Shaping an antibody against a bacterial monooxygenase

A histidine sits on a helix in the target, an antibiotic biosynthesis monooxygenase from Sphingomonadaceae, offering a ring that can both hydrogen-bond and nestle against other side chains. Our binder is an antibody Fv that covers it. All structures and binding effects here are computed predictions, and none is measured.

Target: MSTTDTQPVYCVAFNIAKPGCEDKLRDALLELVPQVHQEEGFVRYDLHQDLDDPRRFVITEQWRDRATFDAHTCAPLVKVFEAKAGAWIESGFYHPLARIS

Starting antibody: VH: EVQLQESGPSLVKPSQTLSLTCSVTGDSDPYAARSWIRKFPGNKLEYMGYIIYDGQTFYHPSLKSRISITRDTSKNQYYLQLNSVTTEDTATYYCARRNLYYWGQGTSVTVSS VL: DIVLTQSPATLSVTPGDSVSLSCRASQSVDDLLHWYQQKSHESPRLLIKYVSTRLSGIPSRFSGSGSGTDFTLSINSVETEDFGMYFCQQVLKAPGTFGGGTKLEIK

Numbering runs sequentially along each chain. The histidine is target H37, near P34, Q35 and Q38. The site extends to F42, V43 and D46 on one side and to a helix bearing P76, L77 and V80 on the other. Each candidate is compared with the parent sequence, the best design so far.

1. Problem: Is light-chain Y50T predicted to harm binding? Solution: Yes, severely, so the parent stays. This CDR-L2 tyrosine lies against target P76 and L77, while threonine reaches only P76. Light-chain H34 also loses its hydrogen bond to target Q38. A short side chain probably cannot replace the broad ring on this nonpolar patch.

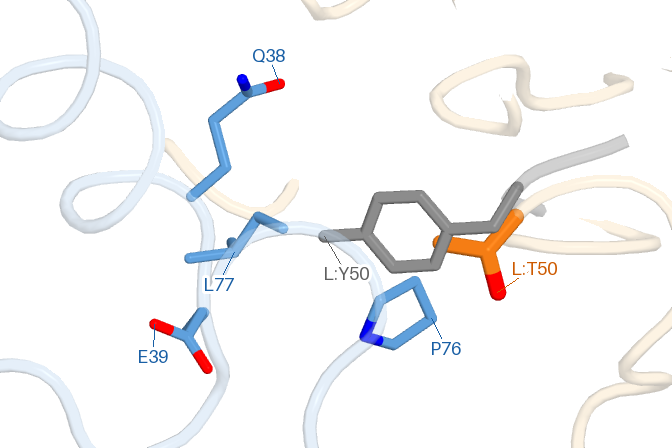
Light-chain Y50T near target Q38, P76 and L77, with the old side chain gray, the new one orange and target residues blue. Dashes in these pictures mark polar contacts in a single prediction; the text counts only contacts that most of the models share.

2. Problem: For predicted binding, is heavy-chain Q56R + light-chain D30A an upgrade or a downgrade? Solution: An upgrade, and it becomes the parent sequence. In CDR-H2, glutamine has no steady partner, whereas arginine forms a salt bridge with target D46. In CDR-L1, alanine gives up a salt bridge to target K84 but still touches V80. Heavy-chain D29 also pairs with target R64. Matching the charge of D46 plausibly helps, though neither substitution is tested alone.

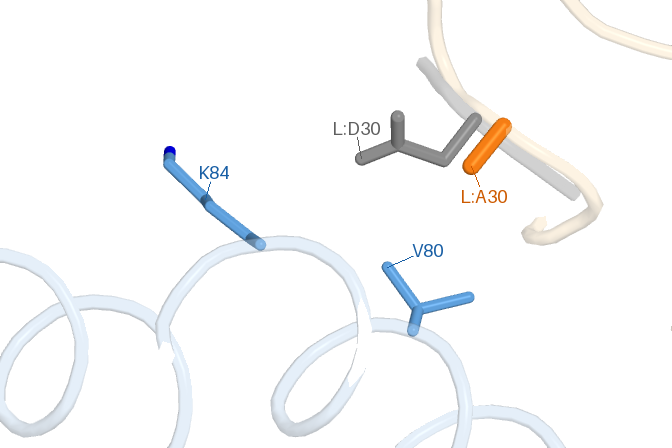
Light-chain D30A beside target V80 and K84.

3. Problem: Would heavy-chain F58H + light-chain A30S be expected to loosen the antibody's grip? Solution: Yes, and we keep the parent. The CDR-H2 phenylalanine rests on target H37, but histidine meets P34 instead. Serine still touches target V80, while light-chain V91 loses contact with target Q38. Both substitutions add polarity where nonpolar contact may be preferable, and either could be responsible.

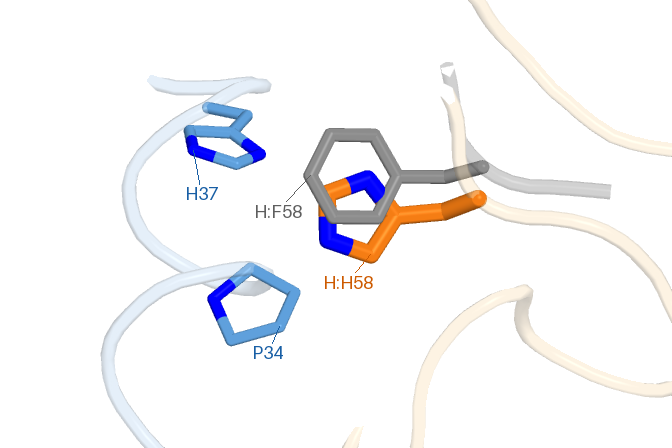
Heavy-chain F58H with target P34 and H37.

4. Problem: What does heavy-chain Y50H do to predicted affinity? Solution: It reduces it sharply, so the parent stands. This CDR-H2 tyrosine presses against target H37 and hydrogen-bonds to both H37 and the P34 backbone. Histidine keeps only the bond to H37, and light-chain L92 loses its backbone hydrogen bond to target Q35. Polar bonding alone seems insufficient here, without tyrosine's reach and ring surface.

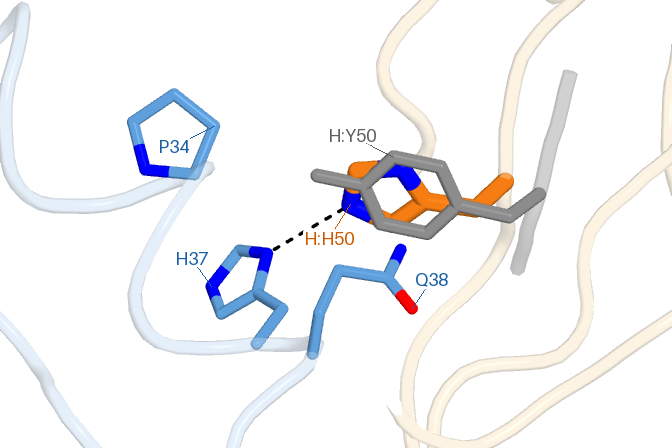
Heavy-chain Y50H facing target P34, H37 and Q38.

5. Problem: With heavy-chain I52L, is predicted binding increased, decreased or unchanged? Solution: Increased, and we carry the substitution forward. Both side chains sit against target H37 and F42 from CDR-H2, so the local contacts do not explain the gain. Elsewhere, light-chain K93 forms a salt bridge with target E31, and heavy-chain D54 no longer crowds the like-charged target D46. Leucine's different branching may let the interface settle more comfortably.

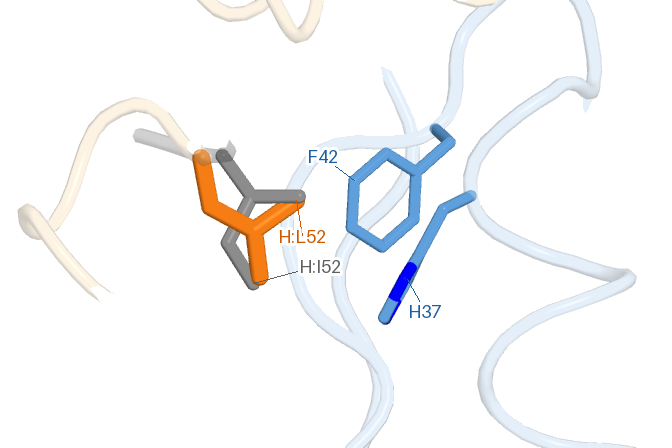
Heavy-chain I52L next to target H37 and F42.

6. Problem: How does heavy-chain Y31L + light-chain A94P change modelled binding? Solution: It erodes it, and neither is kept. Leucine in CDR-H1 still meets target V43, and proline in CDR-L3 still meets target P34. However, light-chain L92 and K93 both lose contact with target E31. Proline's rigid backbone might disturb these neighbours, but the leucine cannot be ruled out.

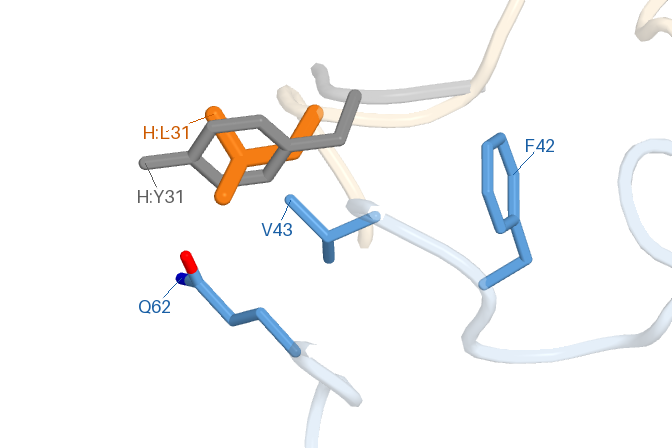
Heavy-chain Y31L near target F42, V43 and Q62.

7. Problem: Is light-chain L32M predicted to be deleterious? Solution: Yes, so leucine stays in CDR-L1. Methionine preserves the contacts with target L77 and V80 and adds Q35, but the hydrogen bond from light-chain H34 to target Q38 disappears. A longer, more flexible side chain can touch more of the target while apparently fitting less well.

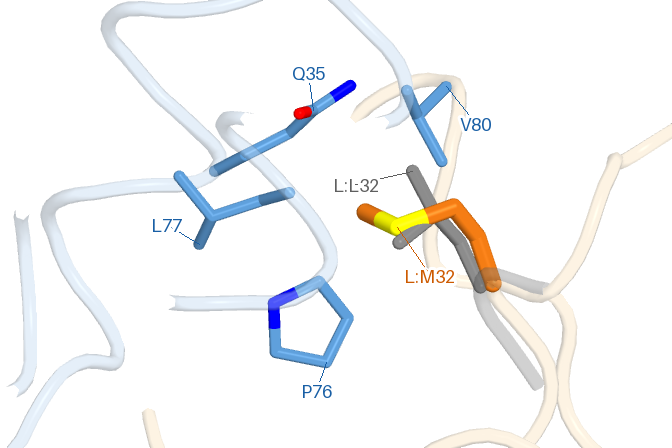
Light-chain L32M among target Q35, P76, L77 and V80.

8. Problem: Is light-chain Y50K a predicted upgrade or downgrade? Solution: A steep downgrade, leaving the parent in place. Lysine touches target P76 as tyrosine does, but light-chain A30 and L32 lose target V80, and light-chain H34 loses its bond to target Q38. New hydrogen bonds to target R44 and Q38 do not compensate. Taken with threonine, this suggests the aromatic ring helps seat the light chain.

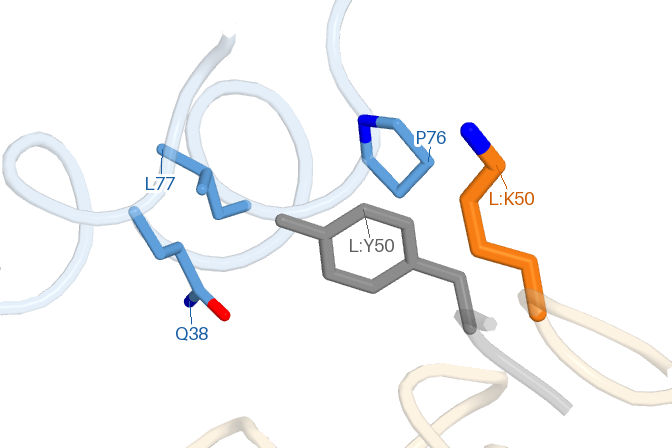
Light-chain Y50K with target Q38, P76 and L77.

9. Problem: Would heavy-chain D29Y + light-chain L92V weaken the modelled grip? Solution: Yes, and the parent remains. In CDR-H1, aspartate sits near the like-charged target E40, while tyrosine contacts target G41, F42 and R64 and hydrogen-bonds to the F42 backbone. In CDR-L3, valine retains leucine's contact with target E31 and backbone bond to Q35. Light-chain A94 loses target P34, but these mostly promising contacts do not explain the decline.

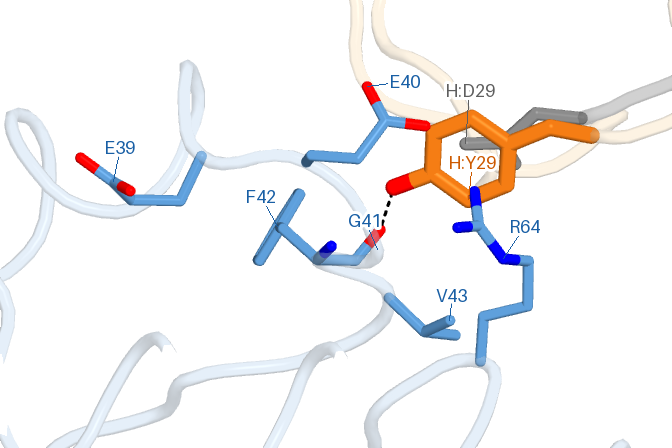
Heavy-chain D29Y beside target E40, G41, F42 and R64.

10. Problem: What is heavy-chain Y53H + light-chain G96W expected to do to affinity? Solution: Raise it, giving a new parent sequence. Neither old residue has a steady target contact in the parent. Histidine in CDR-H2 now hydrogen-bonds to the target V43 backbone, and tryptophan in CDR-L3 lies against target P34 and Q38. In CDR-H3, heavy-chain R97 and N99 let go of target E40 as R98 meets it. Filling space and satisfying a backbone group could both help, so the pair shares the credit.

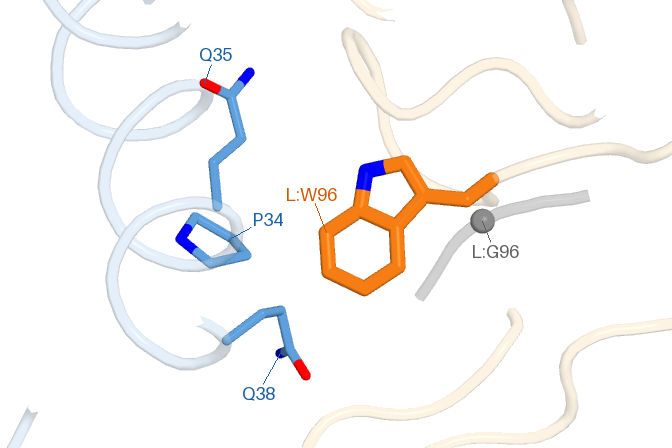
Light-chain G96W with target P34, Q35 and Q38.

11. Problem: Does heavy-chain L52R leave predicted binding increased, decreased or unchanged? Solution: Decreased, so we retain leucine. Arginine still touches target H37, hydrogen-bonds to it and forms a salt bridge with D46. But it abandons target F42, and heavy-chain F58 loses H37. Nonpolar fit seems worth more here than another partner for D46, which heavy-chain R56 already serves.

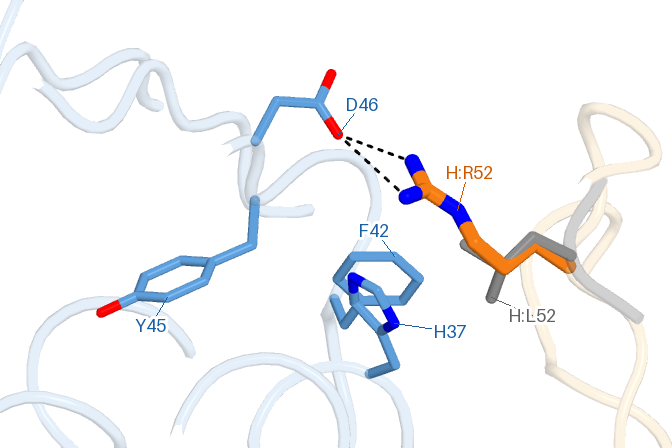
Heavy-chain L52R near target H37, F42 and D46.

12. Problem: How does heavy-chain L52N + N99L alter computed binding? Solution: It erodes it, and the parent is unchanged. Asparagine at 52 keeps target H37 and F42 and adds a hydrogen bond to H37. In CDR-H3, leucine at 99 sits against target Q38, which the old residue only grazes. Burying a polar group at 52 may be costly, consistent with arginine, though the second substitution clouds the inference.

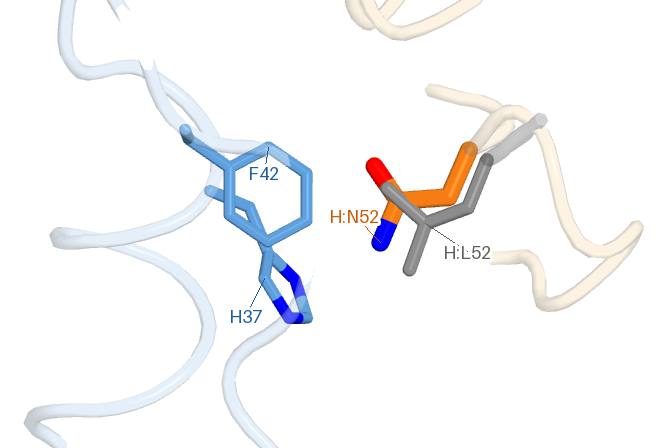
Heavy-chain L52N alongside target H37 and F42.

13. Problem: Is heavy-chain Y50L + light-chain K93D predicted to hurt binding? Solution: Yes, greatly, and both are dropped. No reliable binding arrangement emerges, so the new contacts are unknown. Leucine lacks the ring that meets target P34 and H37 and the hydroxyl that bonds to H37. In CDR-L3, lysine only brushes target E31, but aspartate could repel it. Either change may contribute.

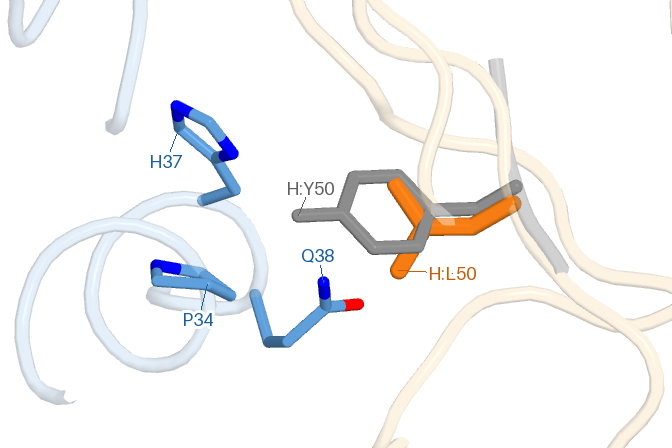
Heavy-chain Y50L laid onto the parent's pose, with target P34, H37 and Q38.

14. Problem: Is heavy-chain Y50N + H53D an upgrade or a downgrade for modelled binding? Solution: A large downgrade, so the parent holds. Asparagine loses target P34 and H37 and only skims Q38. Aspartate loses the bond to the target V43 backbone and finds no steady partner. The effects cannot be separated, but the result again fits a need for tyrosine at heavy-chain 50.

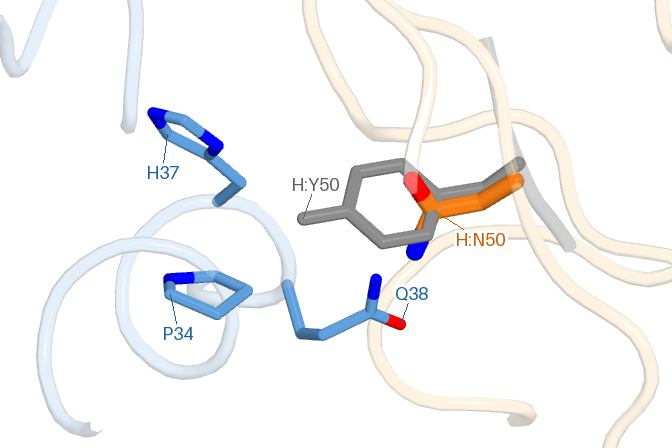
Heavy-chain Y50N near target P34, H37 and Q38.

15. Problem: Would heavy-chain A33P be expected to cost the antibody grip? Solution: No, the predicted grip stays about the same, and we keep the parent. This CDR-H1 alanine makes only glancing contact with target H37 and Q38. Proline rests against H37, which seems tolerated but brings no clear benefit.

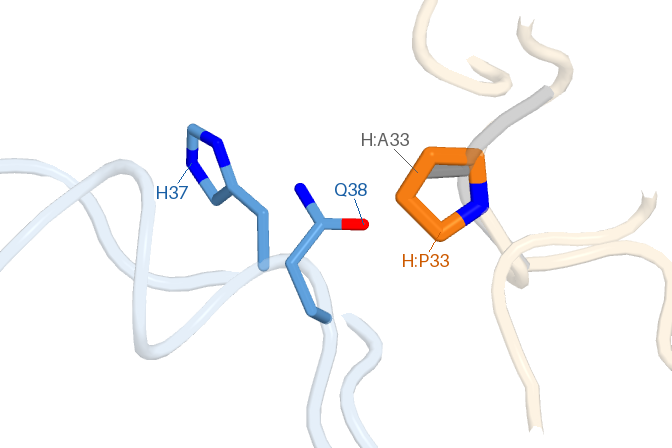
Heavy-chain A33P beside target H37 and Q38.

The best design is candidate 10, carrying heavy-chain I52L + Y53H + Q56R and light-chain D30A + G96W. It is predicted to bind far better than the start, with a confidently modelled interface.

Final antibody: VH: EVQLQESGPSLVKPSQTLSLTCSVTGDSDPYAARSWIRKFPGNKLEYMGYILHDGRTFYHPSLKSRISITRDTSKNQYYLQLNSVTTEDTATYYCARRNLYYWGQGTSVTVSS VL: DIVLTQSPATLSVTPGDSVSLSCRASQSVADLLHWYQQKSHESPRLLIKYVSTRLSGIPSRFSGSGSGTDFTLSINSVETEDFGMYFCQQVLKAPWTFGGGTKLEIK

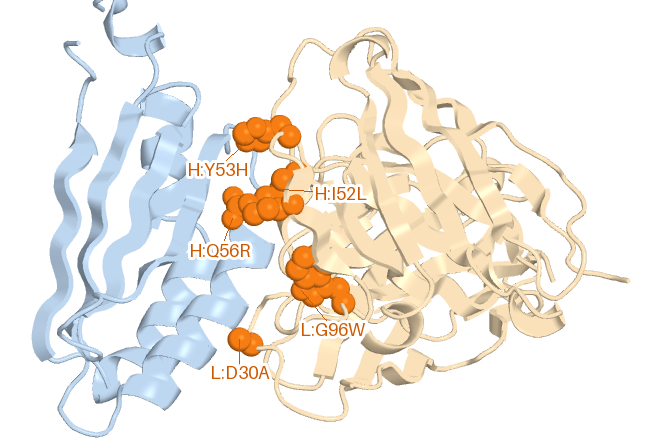
The final complex, with the target pale blue, the antibody pale orange and side chains that differ from the start as orange spheres.

What does this target want? The predictions favor tyrosine at heavy-chain 50 against target P34 and H37, tyrosine at light-chain 50 against target P76, and leucines at heavy-chain 52, by target H37 and F42, and light-chain 32, on the target's P76–V80 patch. With less certainty, since they change only in pairs, they favor heavy-chain F58 on target H37, heavy-chain H53 bonding to the target V43 backbone, heavy-chain R56 opposite target D46, and a large ring at light-chain 96 over target P34 and Q38.

The predictions argue against replacing either tyrosine at 50 with a smaller or nonaromatic residue, putting polar side chains at heavy-chain 52, or lengthening light-chain 32. An added contact deserves caution when it disturbs the fit of its neighbours.